Engineer: The target is pyruvate synthase subunit PorD.

Target sequence: MPHPGNSEEYKTGNWRTFKPILHTDKCINCMICFMVCPDSCIIVEDGKMIGFDYDHCKGCGLCAYECPKDAIEMIKERG

Starting binder: SARMERLYALAYHAATVVTRFQKGGDVRRHLEGMRRVLRRLAEELGLSEEVRDLREMAERVKSLDDARRLIRRMKRFMLEQYLRMRQ

Predicted starting complex, target first:
């Protein structure tokens, strides 16, 4: 009887995990994301932030929240 | 501010060391960078007490385990300073 039209998560049927995505064109390499990340999931090469260690990232979103350039986007991970 | 610029430099070196622990690679250059930034925080920015233990640890790094302990302590210091300056 109930229809999926009003359920936010109905169509997926699975729980969600959020993961951060770096937009390198916006990033200024300030490393604030490293300072706030509780799991030390920030990957740095040659002075540049290049991504995240998803094996250790728990998806808390602090990096995205604190980024002064909004260079980090939290996206849903299906699974 | 000058303090934030030093914290950015410290975070850069520390994050690079963490990355290289995970993927392999030489960390010596970045350990030296951390020592240099910690010295400047102490001598130029009035944080001698705050970084004293970190400086001693950084001078004594001889193993990967030593470096890991230093990074863990430094990250706590960096977060504390960032939160103070944010407020």
């Amino acid at each position: 009887m109930p229809h999926p039209g009003n359920s936010e998560e109905y169509k997926t049927g699975n729980w969600r995990t959020f993961k951060p995505i770096l937009h390198t064109d916006k990033c200024i390499n300030c490393m604030i994301c490293f300072m706030v990340c509780p799991d030390s999931c920030i990957i740095v090469e040659d002075g540049k932030m290049i991504g995240f260690d998803y094996d250790h990232c728990k998806g808390c979103g602090l990096c995205a929240y604190e980024c002064p350039k909004d260079a980090i986007e939290m996206i849903k991970e299906r699974g | 501010s000058a303090r934030m610029e030093r914290l950015y430099a410290l975070a850069y070196h520390a994050a690079t060391v963490v990355t290289r622990f995970q993927k392999g690679g030489d960390v010596r250059r970045h350990l030296e960078g951390m020592r240099r930034v910690l010295r400047r925080l102490a001598e130029e920015l009035g944080l001698s007490e705050e970084v004293r233990d970190l400086r001693e640890m950084a001078e004594r790094v001889k193993s990967l385990d030593d470096a890991r302990r230093l990074i863990r302590r430094m990250k706590r210091f960096m977060l504390e300073q960032y939160l103070r300056m944010r407020q």

Every structure and effect here is computed, and none is confirmed by experiment.

Binder R86, on helix 4, forms a salt bridge with target E66. Is R86F predicted to bind better, worse or the same as the starting design?

Analyst: Worse. The mutant cannot be placed reliably on the target. Phenylalanine has no charge to pair with E66, which probably matters.

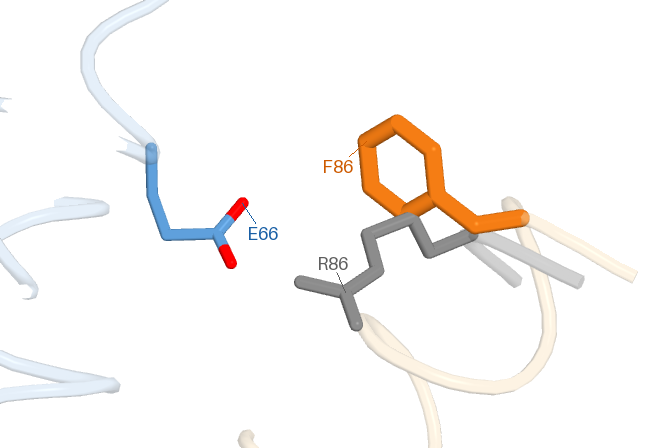
R86F beside target E66, with the old side chain gray, the new one orange and target residues blue. Here and below, any dashes link polar atoms that lie close in one sampled model; the text counts only contacts that most of the models share.

Engineer: Binder Y82, also on helix 4, rests against target I32. Does predicted binding survive Y82N intact?

Analyst: No, it weakens, and the placement is uncertain. A small polar amide likely cannot replace the ring's hydrophobic packing.

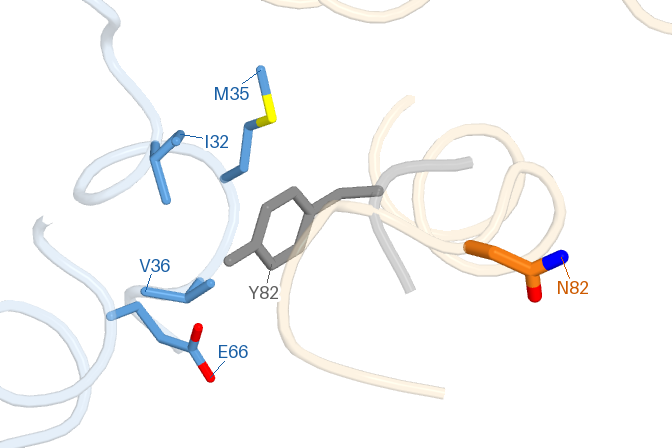
Y82N laid onto the earlier design's pose, with target I32, M35, V36 and E66.

Engineer: On helix 1, binder A11 touches target M31 and M35. Is A11F expected to outperform the running best?

Analyst: No, it falls far short, with no dependable binding arrangement. There may be no room for a ring against those methionines.

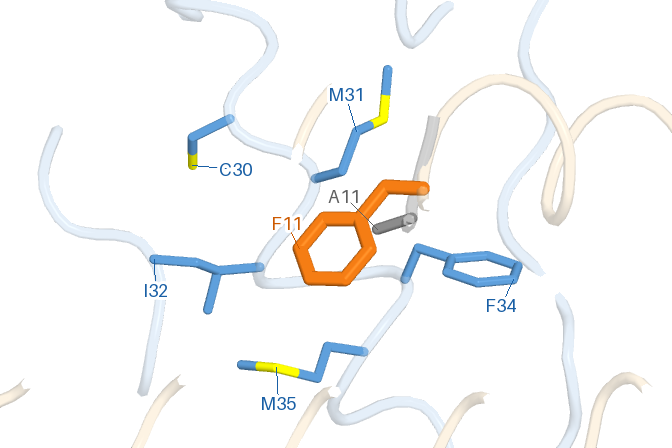
A11F among target C30, M31, I32, F34 and M35.

Engineer: Binder K75, on helix 4, lies against target F34 and hydrogen-bonds to S40 and the C37 backbone. What does K75Y do?

Analyst: It greatly weakens predicted binding and leaves the pose unresolved. Tyrosine presumably cannot mimic lysine's flexible stem and hydrogen-donating tip.

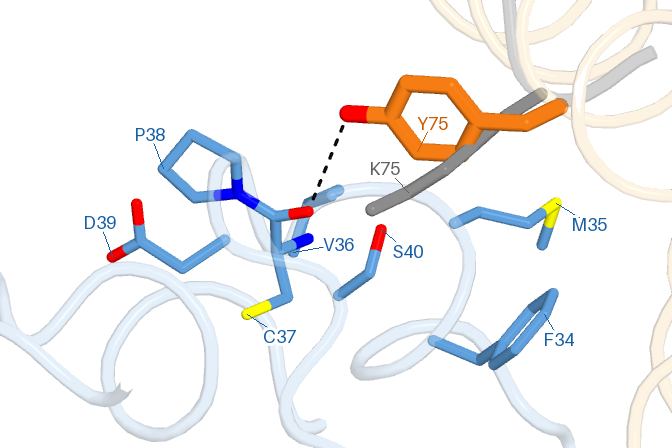
K75Y beside the target stretch from F34 to S40.

Engineer: Nearby, binder M78 contacts target F34 and M35. Does M78V improve predicted binding?

Analyst: No, it makes it worse, and no trustworthy pose emerges. Short, branched valine may not reach across both residues.

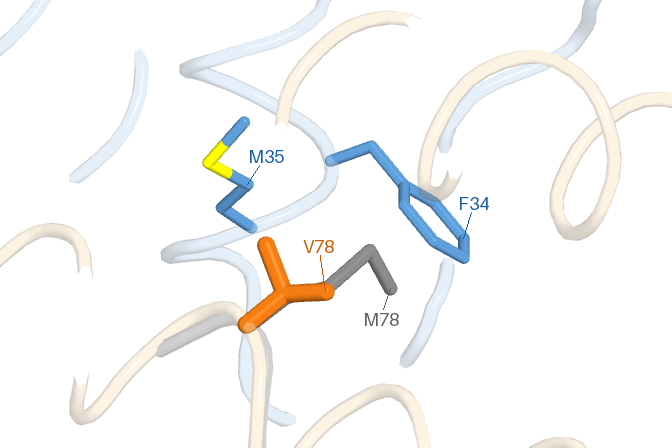
M78V laid onto the earlier design's pose, with target F34 and M35.

Engineer: Binder A15, on helix 1, sits against target F34 and V44. Where does A15V rank against the running best?

Analyst: Lower in predicted binding, again without a reliable placement. Even two extra methyl groups may crowd this spot.

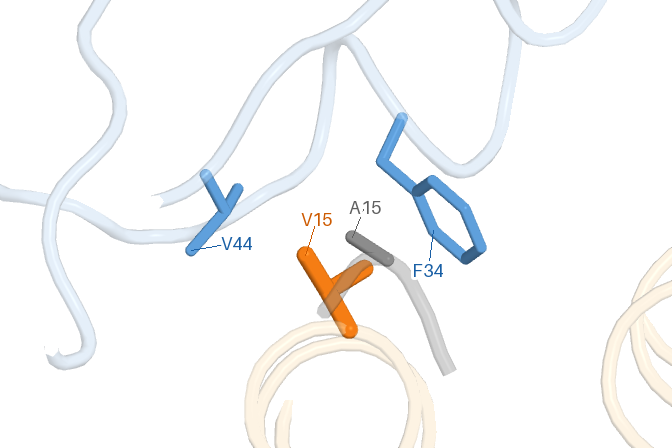
A15V with target F34 and V44.

Engineer: Further along helix 1, binder K23 only grazes target E45. Does predicted binding hold up with K23R?

Analyst: Yes, and it improves. R23 lies against target I43 and forms a salt bridge with E45, plausibly through its longer reach and broader charged tip. K23R is carried forward.

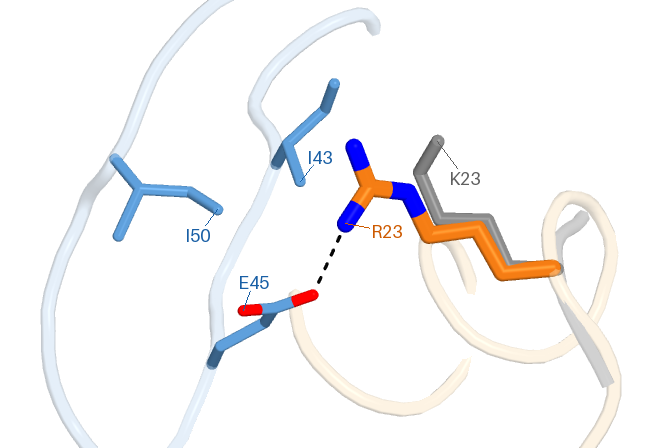
K23R with target I43, E45 and I50.

Engineer: Binder Y12, on helix 1, contacts target V44 and G47. Would you say Y12R outperforms the running best?

Analyst: Yes, in the prediction. R12 hydrogen-bonds to the target's N29 backbone and touches M31 and G47. That new anchoring seems to outweigh losing the V44 contact and binder T19's hydrogen bond to the target's I42 backbone. The running best becomes K23R+Y12R.

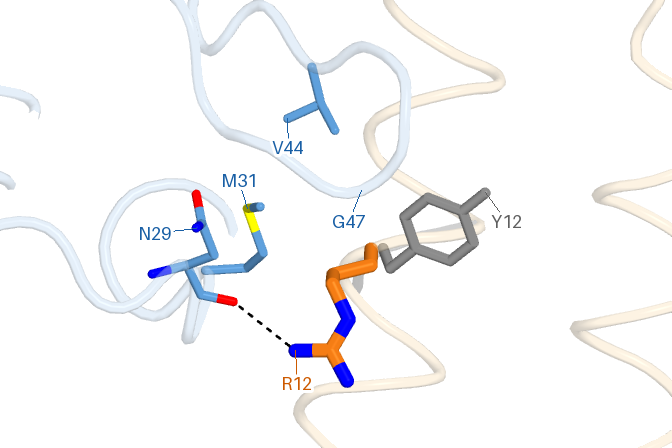
Y12R with target N29, M31, V44 and G47.

Engineer: On helix 4, binder L79 leans on target V36. What does L79I do?

Analyst: It sharply weakens predicted binding. I79 meets target M35 instead, and binder Y82 loses its current packing against V36 and E66. Binder Q22 trades its hydrogen bond with target D53 for one to the S40 backbone. Branching nearer the backbone may shift how the helix sits.

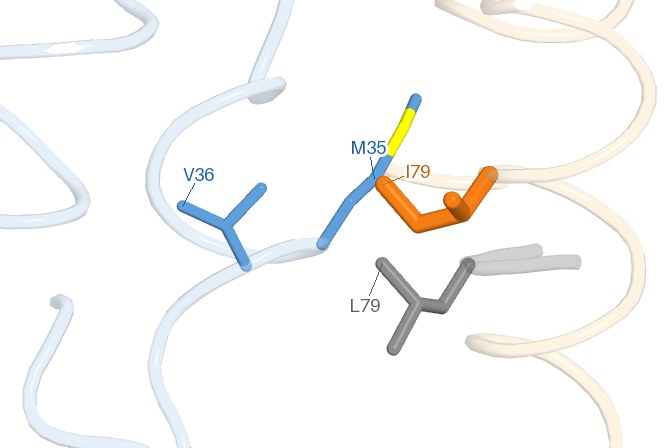
L79I with target M35 and V36.

Engineer: Back to binder R86 and its salt bridge with target E66. Does R86N improve predicted binding?

Analyst: No, it makes it far worse. N86 holds no lasting target contact, Y82 leaves target V36 and E66, and Q22 loses target D53. Together with R86F, this suggests a need for a long, positive side chain.

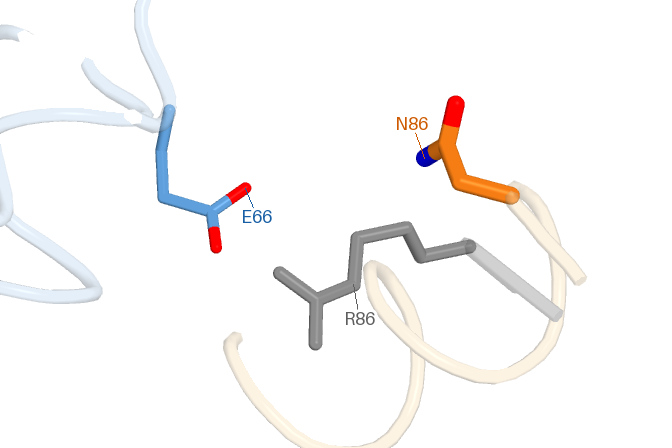
R86N with target E66.

Engineer: Binder L79 still touches target V36. Is L79M better, worse or the same?

Analyst: Worse, as modelled. M79 merely brushes target M35, and the bond from Q22 to target D53 disappears. Both replacements are hydrophobic yet miss V36, so leucine's shape appears to matter.

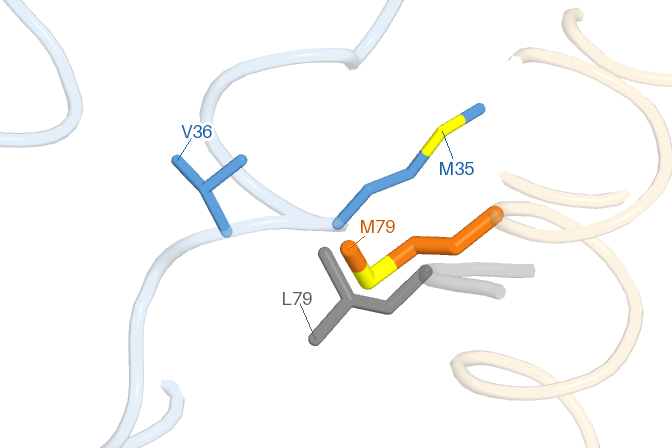
L79M with target M35 and V36.

Engineer: Does predicted binding survive M78Q, at the binder methionine spanning target F34 and M35?

Analyst: No, it drops steeply. Q78 keeps M35 but loses F34. Binder L79 and Y82 come off target V36, and Y82 stops packing against E66. Given valine's result too, the site likely needs both length and hydrophobicity.

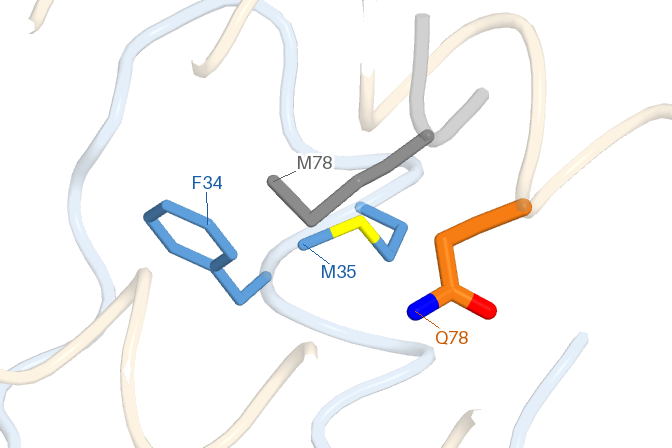
M78Q with target F34 and M35.

Engineer: Binder Y82 now touches target I32, M35, V36 and E66, and hydrogen-bonds to E66. Is Y82P expected to beat the running best?

Analyst: No, it underperforms badly. P82 makes no persistent contact. Helix 1 rearranges its contacts, gaining some, including a salt bridge from binder R20 to target D46, while losing those with target I32, I43 and D53. Like asparagine, proline removes the aromatic ring, and it may also distort helix 4.

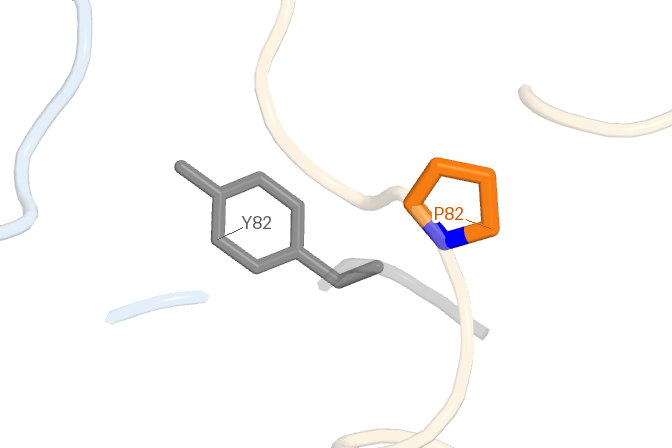
Y82P with the old binder laid onto the new pose, and no target residue near enough to draw.

Engineer: What does A15L do, where the binder's alanine meets target F34 and V44?

Analyst: It weakens predicted binding greatly. L15 still touches both, but binder A14 and V18 lose F34, and A11 loses target M35. New contacts, including binder I71 with F34 and R20 with target D46, do not compensate. As with valine, extra bulk probably props helix 1 away.

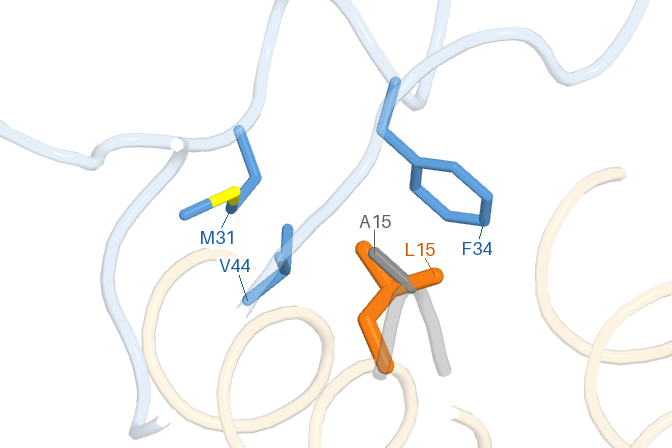
A15L with target M31, F34 and V44.

Engineer: Binder Y8, early in helix 1, contacts target C30 and I32. Does Y8M improve predicted binding?

Analyst: Yes. M8 keeps C30 and gives up I32, so the contacts do not explain the gain. A flexible side chain may simply settle more easily. Y8M joins the running best.

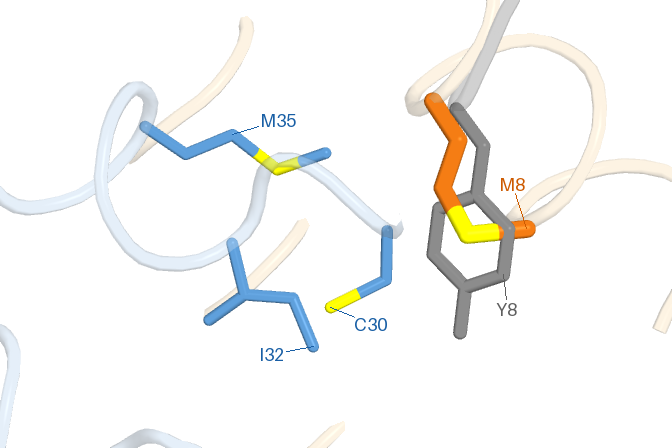
Y8M with target C30, I32 and M35.

Engineer: Next door, binder L7 makes only glancing contact with target M35. How does L7A compare with the running best?

Analyst: It is predicted to bind worse. A7 has no stable target contact. Helix 1 gains some contacts elsewhere, but A11 loses target M35, A14 loses F34 and Q22 loses D53. Leucine may help position the helix indirectly.

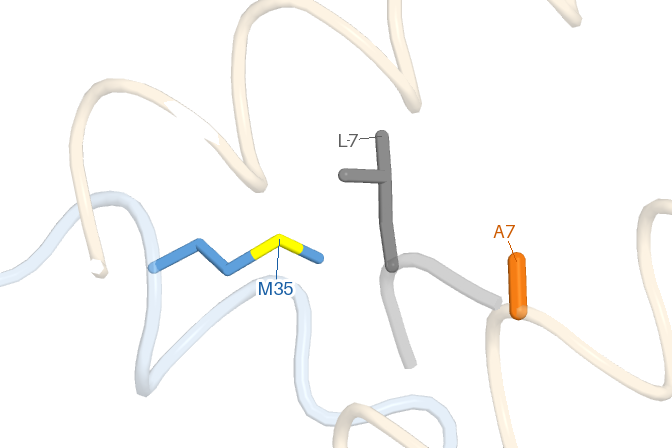
L7A with target M35.

Engineer: Which design comes out best overall?

Analyst: K23R+Y12R+Y8M, which is predicted to bind far better than the start, with a confidently modelled interface.

Final binder: SARMERLMALARHAATVVTRFQRGGDVRRHLEGMRRVLRRLAEELGLSEEVRDLREMAERVKSLDDARRLIRRMKRFMLEQYLRMRQ

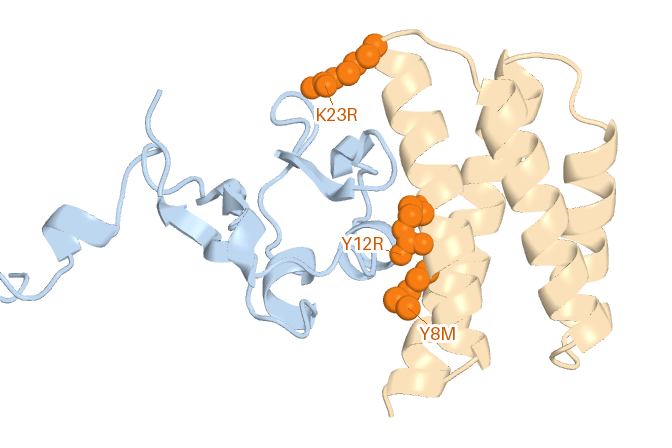
The final complex, with the target pale blue, the binder pale orange and side chains that differ from the start as orange spheres.

Engineer: What does this target want from a binder?

Analyst: The predictions favor two helices fitted closely around the target's hydrophobic patch at M31, F34, M35 and V36.

On helix 1, they favor small alanines at binder positions 11 and 15, methionine at 8 and leucine at 7. Arginines suit the edges: R12 reaches the target's N29 backbone, and R23 lies against I43, although its E45 salt bridge is not seen in the final model.

On helix 4, they favor K75 for hydrogen bonds to target S40 and the nearby backbone, M78 across F34 and M35, and L79 against V36. Aromatic Y82 and positive R86 both engage target E66.

They argue against added bulk at 11 or 15, a ring at 75, shorter or polar residues at 78, and even similar hydrophobic residues at 79. They also disfavor giving up the ring at 82 or the charge at 86.